Scientist: The target is a bacterial DUF4844 domain-containing protein: MPTYAENLNAIKNAYPFAAWRASYHDGLEQYTQENCDAAQHIFDTLITDLIAGGEQASEKQKVALFQKAIEATNELPEDMIETGEREQLCELTNTITLACGLQPEKYSDGEGLASEWREW

The starting nanobody, numbered sequentially, is: QVQLQESGGGLVQAGGSLRLSCAASGYTFSINRMGWYRQAPGKEREFVAAISRRGFANYADSVKGRFTISRDNAKNTVYLQMNSLKPEDTAVYYCAAFEWVGGELVKYWGQGTQVTVSS

Structure prediction before any mutation:
Amino acid sequence: MPTYAENLNAIKNAYPFAAWRASYHDGLEQYTQENCDAAQHIFDTLITDLIAGGEQASEKQKVALFQKAIEATNELPEDMIETGEREQLCELTNTITLACGLQPEKYSDGEGLASEWREW
Amino acid sequence: QVQLQESGGGLVQAGGSLRLSCAASGYTFSINRMGWYRQAPGKEREFVAAISRRGFANYADSVKGRFTISRDNAKNTVYLQMNSLKPEDTAVYYCAAFEWVGGELVKYWGQGTQVTVSS
């Protein structure tokens, strides 16, 4: 059975950020290296913090880590997150939520934790 | 499937103006950006302008200040206002739409509309 840390780290394989970066040359200029690195760093930090807090951390402790991450995404450039990016980041957030032992359906009328604090 | 229909191309004298339109049908809400590319004979297709659903626009350096892209979300239509046209703008202009499907960027193309700028 994969460990808690292994399950969380494996989610990095489903990150959208490399595909965003590759699309820069199609005229999608919001996907600069700086912007994609900033977005990835936010979710890398979330995964690291969840691992450090451990599988047995309380729901409140885990939710606080998601709040920190989502509030950091609100500082990304305004033109970076539109419908497609919103859908990808909400799905990523829900995948991490499940992997840390929480149920996304319990939050924001079933939309998941990103919708608690996202401004995008 | 998303389908794109361009209109508004034609023949114009240098210094003149044209307005291109592109209507999308078969639409989903996941379309990220719509825009315009052009291809002159013997050249590769090149980026001209794109606009996001929220109205953020970007332009190729060669058209900045002369071309303006806009959109009408209610009609799923984008427009390209081309002013101060030059013979170098002569090309087939293609509408494009982009959406994220399963982590891949899917590109849809229109059939193209000819723009010819006479000297």

All structures and mutation effects here are inferred from a prediction model, not measured.

What does W100L in the binder's CDR3 do?

Colleague: The calculation strongly disfavors it. Trp100 lies against target Ala19, Trp20, Ser23, Tyr31, Gly84 and Gln88, and hydrogen-bonds to Tyr31. With leucine, the model cannot place the binder reliably. The smaller side chain probably fails to span this largely helical patch.

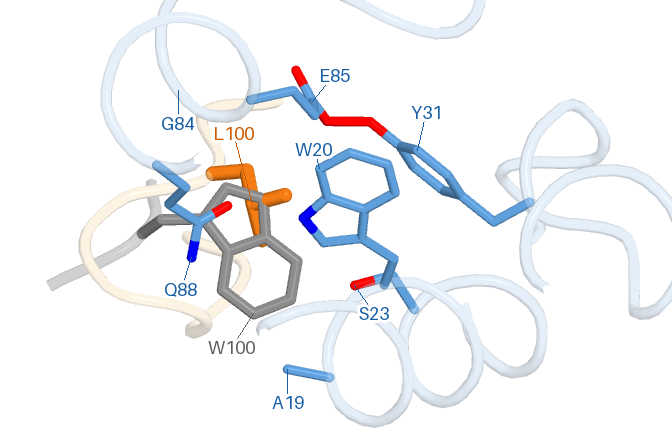
W100L, with the old side chain gray, the new one orange, and target residues including Trp20, Tyr31 and Gln88 blue. In every panel, a dashed line is a polar contact in that particular model; the text follows the consensus of the predictions, so the two can differ.

Scientist: What about R33Y/V106I, in CDR1 and CDR3?

Colleague: That pair is far more likely to bind, by the model, and becomes the current lead. Arg33 touched target Leu28 and hydrogen-bonded to Gln30 and the Asp79 backbone. Tyr33 keeps Leu28 and bonds instead to target Tyr31 and Glu85. Nearby, binder Trp100 switches its hydrogen bond from Tyr31 to Glu85, while binder Asn32 loses its own to Glu85. Position 106 has no consistent contact either way, so tyrosine is the likelier cause, though this step cannot separate them.

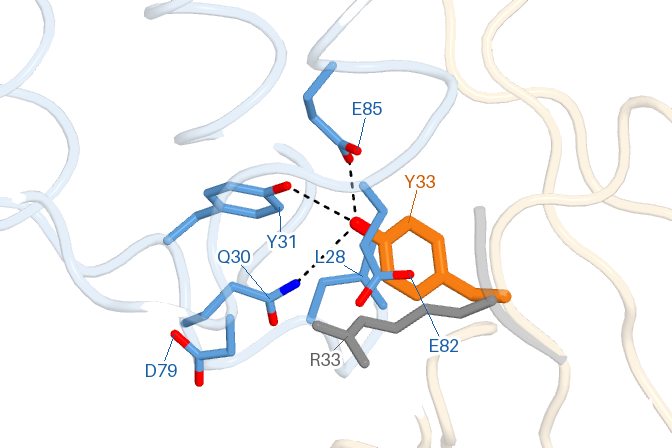
R33Y beside target Leu28, Gln30, Tyr31, Asp79 and Glu85.

Scientist: How does R54S in CDR2 fare?

Colleague: It is disfavored, so Arg54 stays. Serine adds a hydrogen bond to target Glu82, but gives up arginine's packing there and its bond to the target's Glu78 backbone. Reach seems to matter along this acidic stretch.

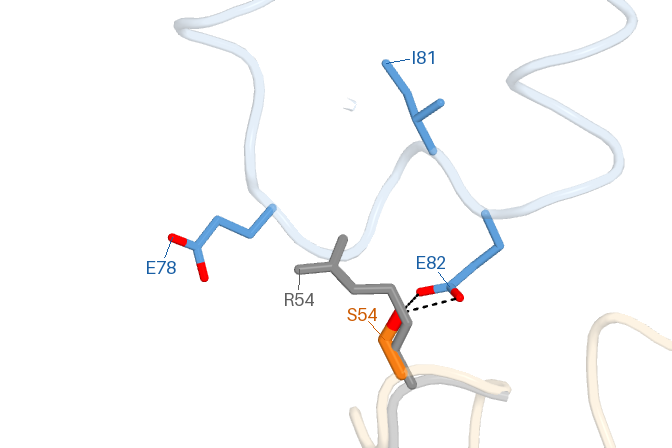
R54S with target Glu78, Ile81 and Glu82.

Scientist: And N32D in CDR1?

Colleague: The calculation favors it, and it joins the current lead. Asn32 only grazed target Thr83 and Gly84. Aspartate settles against Glu82 and Thr83 and hydrogen-bonds to the Gly84 backbone, while binder Arg53 gains a bond to Thr83. A carboxylate is a good acceptor for a backbone amide, which may outweigh repulsion from nearby target Glu82 and Glu85.

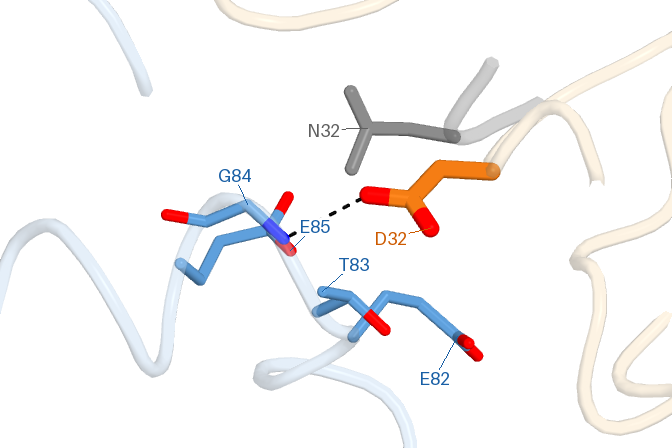
N32D beside target Glu82, Thr83, Gly84 and Glu85.

Scientist: What happens with I31V/Y33R in the same loop?

Colleague: Binding becomes less likely, by the model. Binder position 31 has no stable contact before or after. Tyr33 hydrogen-bonds to target Gln30, Tyr31 and Glu85 in the current lead, whereas arginine retains only packing against Leu28. Losing that network plausibly explains the drop, although two mutations are involved.

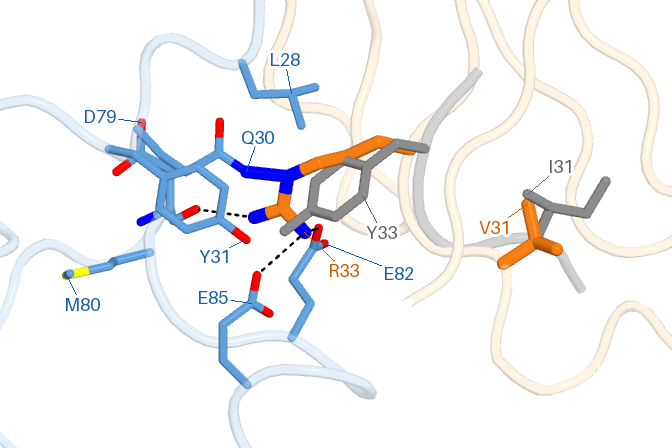
I31V/Y33R with target residues including Leu28, Gln30, Tyr31 and Glu85.

Scientist: Where does R53S in CDR2 come out?

Colleague: It is disfavored by the calculation. Arg53 hydrogen-bonds to target Thr83, despite sitting near the like-charged target Arg86. Serine bonds to Glu82 instead. That exchange alone hardly explains the result, but a long, positive side chain may suit the mostly acidic surroundings.

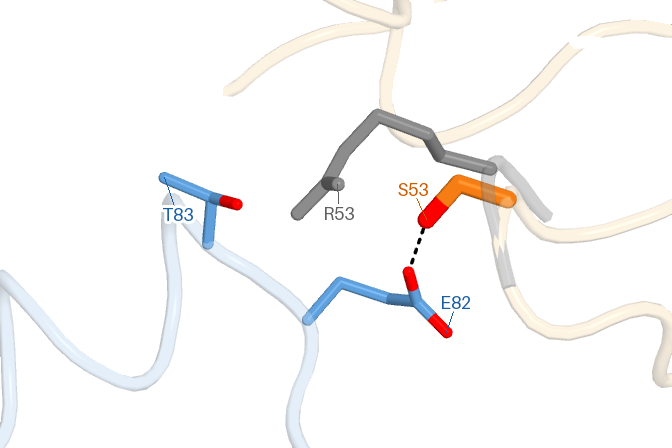
R53S near target Glu82 and Thr83.

Scientist: Back in CDR1, what does D32T do?

Colleague: The model makes it less likely to bind. Threonine still touches target Glu82 but loses the Thr83 packing and the Gly84 backbone bond, and binder Arg53 lets go of Thr83. Relieving the charge repulsion apparently does not repay the loss of aspartate's fit.

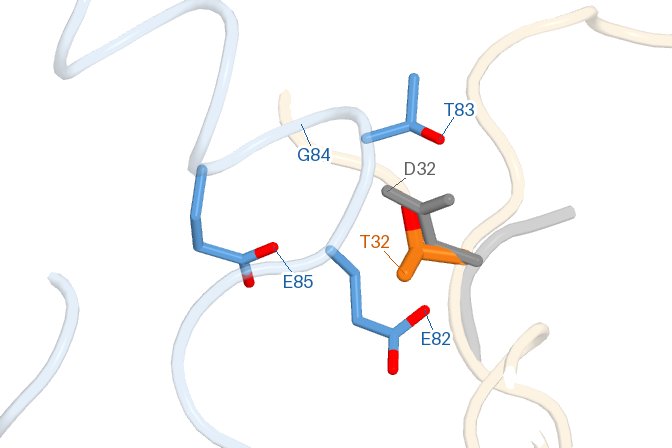
D32T alongside target Glu82, Thr83, Gly84 and Glu85.

Scientist: And Y33R by itself?

Colleague: It is disfavored, which isolates tyrosine's contribution. Arginine hydrogen-bonds to target Gln30 and the Asp79 backbone, but lacks the bonds to Tyr31 and Glu85 and the packing against Glu82 and Glu85. Even among acidic residues, a ring with a hydroxyl appears to fit better than a flexible cation.

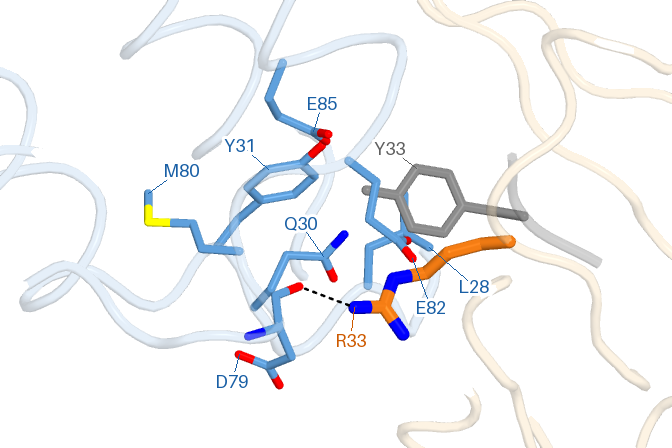
Y33R among target Leu28, Gln30, Tyr31, Asp79, Glu82 and Glu85.

Scientist: How about R53F/F98H, across CDR2 and CDR3?

Colleague: By the model, this variant is less likely to bind. Phe53 loses the bond to target Thr83 and only brushes Glu82. His98 trades phenylalanine's packing against target Asp26 and Leu28 for a hydrogen bond to the Asp26 backbone. Either mutation could be responsible.

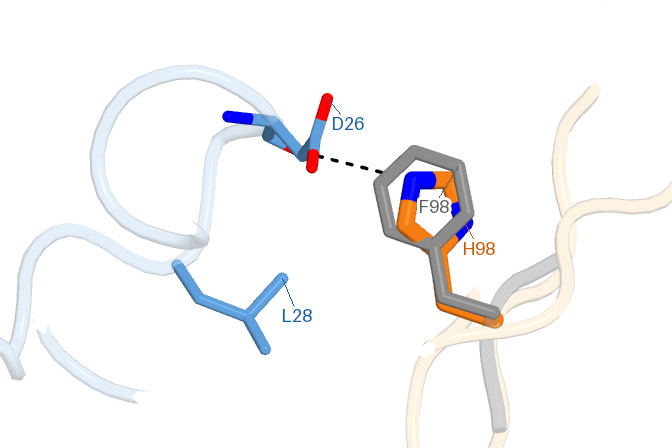
F98H next to target Asp26 and Leu28.

Scientist: What does R53K give?

Colleague: The calculation is essentially indifferent, so the current lead keeps arginine. Lysine makes only glancing contact with target Glu82 and has no bond to Thr83. Since lysine is tolerated and serine is not, charge or length probably matters more than that bond.

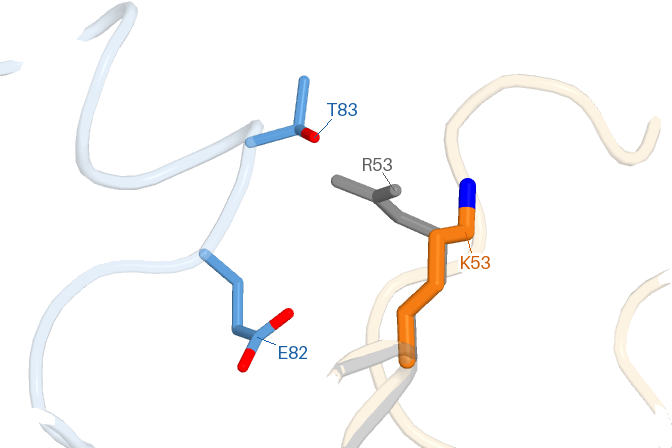
R53K with target Glu82 and Thr83.

Scientist: And S30G in CDR1?

Colleague: Predicted binding is about unchanged, and the mutation is not carried forward. Neither residue makes lasting contact with the target. Binder Arg53 loses its bond to target Thr83, again suggesting that it is dispensable.

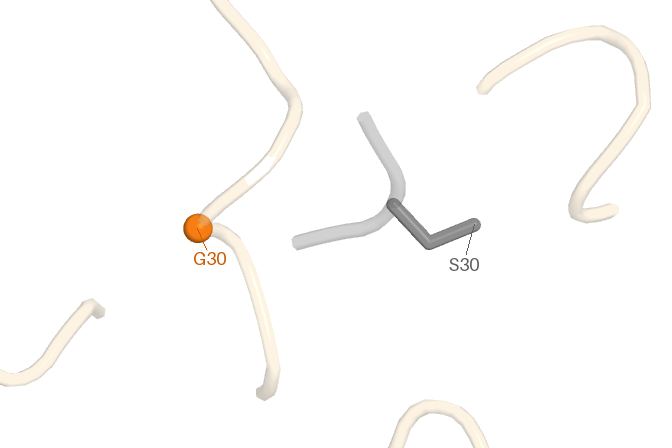
S30G, with the old binder laid onto the new pose and no target residue close enough to draw.

Scientist: What is the effect of R54Y in CDR2?

Colleague: It is far less likely to bind, by the model. In the current lead, Arg54 forms a salt bridge with target Glu78 and hydrogen-bonds to the Glu78 and Ile81 backbones. Tyrosine keeps the Glu82 contacts and bonds to target Arg86, but loses those other interactions. Binder Asp32, Tyr33 and Ser52 also stop packing against Glu82, so the rigid ring may disturb its neighbors.

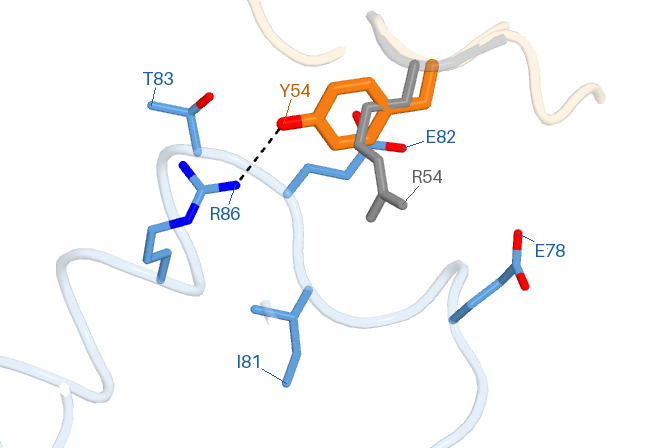
R54Y near target Glu78, Ile81, Glu82 and Arg86.

Scientist: In CDR3, how does W100H compare?

Colleague: It is heavily disfavored. Trp100 now covers target Ala19, Trp20, Ser23, Gly84, Glu85 and Gln88, with a hydrogen bond to Glu85. Histidine reaches only Gly84, and binder Phe98 and Leu105 come away from target Leu28. A small polar ring seems unable to replace the indole's broad surface.

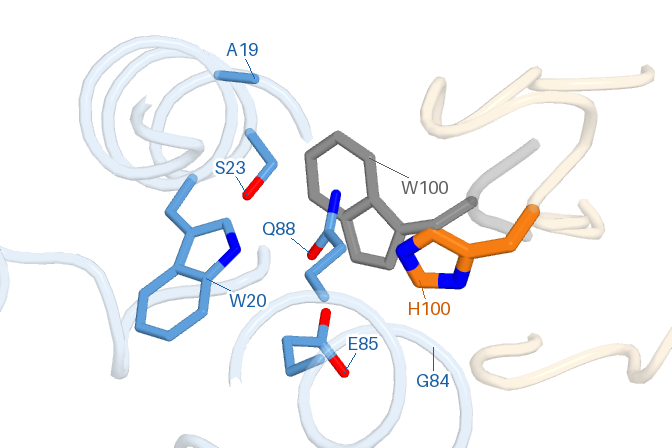
W100H with target residues including Trp20, Gly84, Glu85 and Gln88.

Scientist: What about F98K in that loop?

Colleague: The calculation disfavors it. Lysine rests against target Asp26 and hydrogen-bonds to its backbone, but forms no salt bridge and loses Leu28. Placing a charge here may cost more in lost hydration than the bond returns.

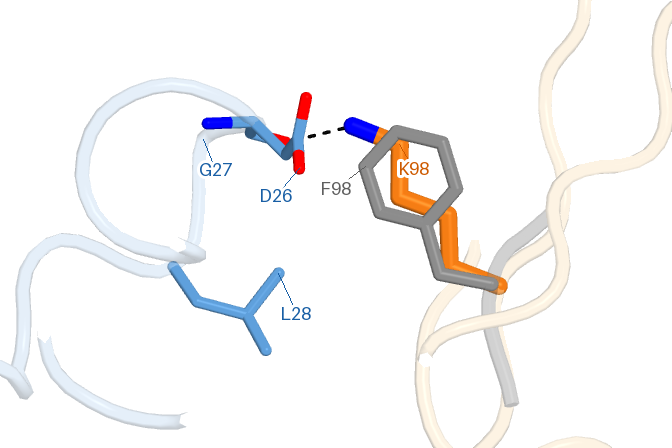
F98K beside target Asp26, Gly27 and Leu28.

Scientist: And Y59H/K107N, in CDR2 and CDR3?

Colleague: Together they make binding less likely, by the model. Tyr59 had only a faint contact with target Glu29, which histidine lacks. Lys107 packed against target Asp26 and formed a salt bridge with it, while asparagine makes no reliable contact. The salt bridge is the likelier loss to matter, but neither mutation appears alone.

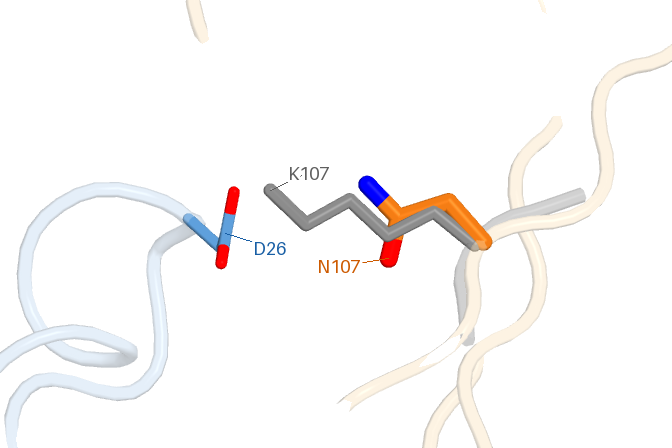
K107N with target Asp26.

Scientist: How does W100F fare?

Colleague: The calculation disfavors it by a wide margin. Phenylalanine keeps target Gly84, Glu85 and Gln88, but loses Ala19, Trp20 and Ser23 and cannot donate the hydrogen bond to Glu85. Aromatic character alone seems insufficient when the ring covers only one side of the patch.

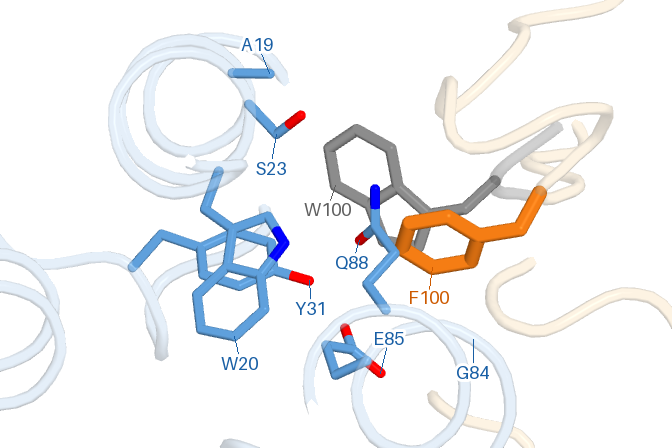
W100F among target Ala19, Trp20, Ser23, Gly84, Glu85 and Gln88.

Scientist: What comes of Y33K/L105R, in CDR1 and CDR3?

Colleague: This step is disfavored. Lys33 keeps only target Leu28, losing tyrosine's hydrogen bonds. Leu105 lay against target Asp26 and Leu28; arginine keeps Leu28, bonds to Ser23 and Tyr31, and forms a salt bridge with Glu85. Those gains may fail to offset losing the tyrosine, though the effect of L105R alone is unknown.

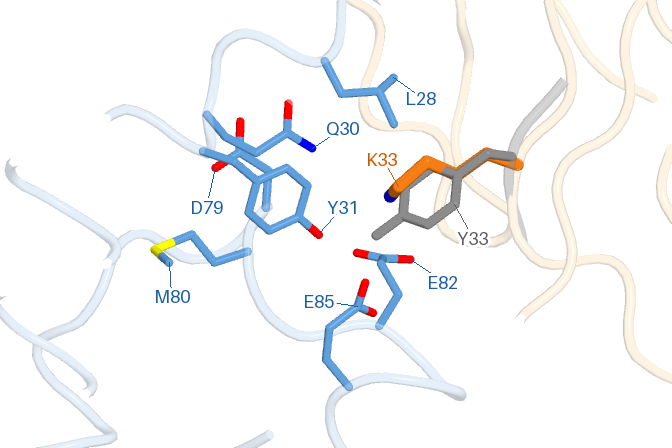
Y33K near target Leu28, Gln30, Tyr31, Glu82 and Glu85.

Scientist: And W100T?

Colleague: Binding is much less likely, by the model. Of tryptophan's target partners, threonine retains just Gly84, and binder Tyr33 and Phe98 lose contacts too. As with the other replacements here, the side chain is probably too small to bridge the site.

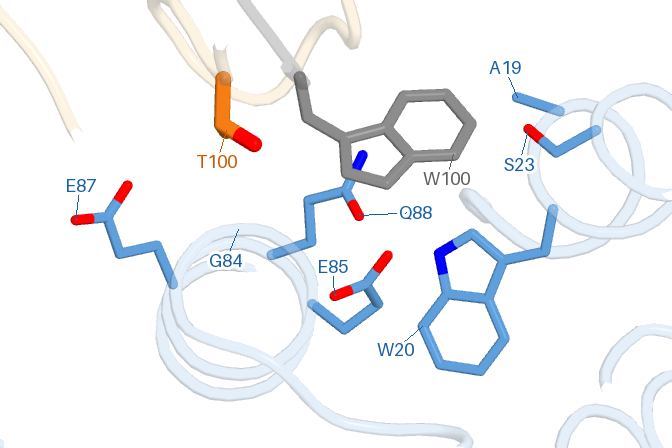
W100T with target residues including Ala19, Trp20, Gly84 and Gln88.

Scientist: What does F98L in CDR3 do?

Colleague: It is favored by the calculation and enters the current lead. Phenylalanine packed against target Asp26 and Leu28, whereas leucine merely skims Asp26, so the contacts do not explain the gain. With lysine disfavored, one possibility is that this position suits a nonpolar side chain less bulky than phenylalanine.

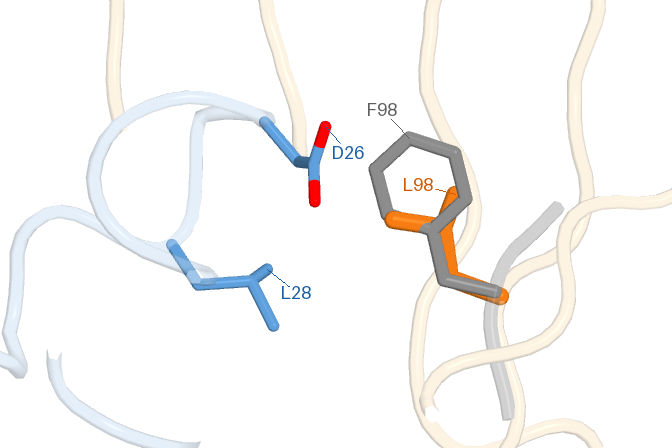
F98L beside target Asp26 and Leu28.

Scientist: Which design ranks highest overall?

Colleague: The one carrying N32D/R33Y/F98L/V106I, which has a confidently predicted interface and is far more likely to bind than the start, by the model.

Its sequence is: QVQLQESGGGLVQAGGSLRLSCAASGYTFSIDYMGWYRQAPGKEREFVAAISRRGFANYADSVKGRFTISRDNAKNTVYLQMNSLKPEDTAVYYCAALEWVGGELIKYWGQGTQVTVSS

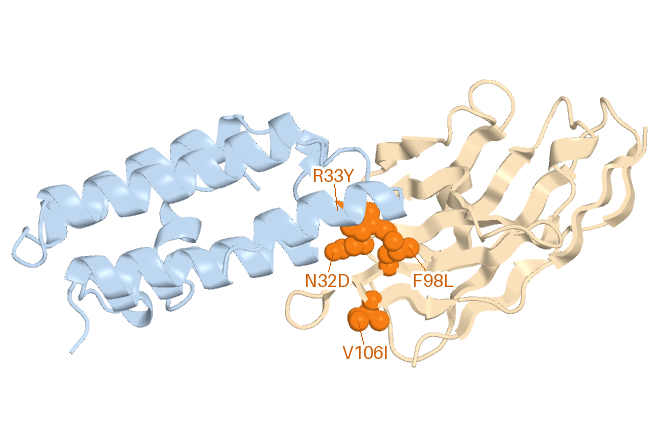
The final complex, with the target pale blue, the binder pale orange and the N32D/R33Y/F98L/V106I side chains as orange spheres.

Scientist: So what does this target want from a binder?

Colleague: The predictions favor tryptophan at binder position 100, spanning the target helices around Trp20 and Glu85. They favor tyrosine at 33 for combined packing and hydrogen bonding, aspartate at 32 against the target's Gly84 backbone, and arginine at 54 reaching target Glu78. Position 53 accepts arginine or lysine, and leucine does best among the residues tried at 98. Binder Lys107 is probably worth keeping opposite target Asp26, while Ile106 has no demonstrated role.

The changes to avoid most are a smaller residue at 100 and tyrosine at 54. The calculation also disfavors serine at 53 or 54, threonine at 32, and positive charge at 33 or 98. Although this surface is acidic, it appears to reward cations only at particular positions.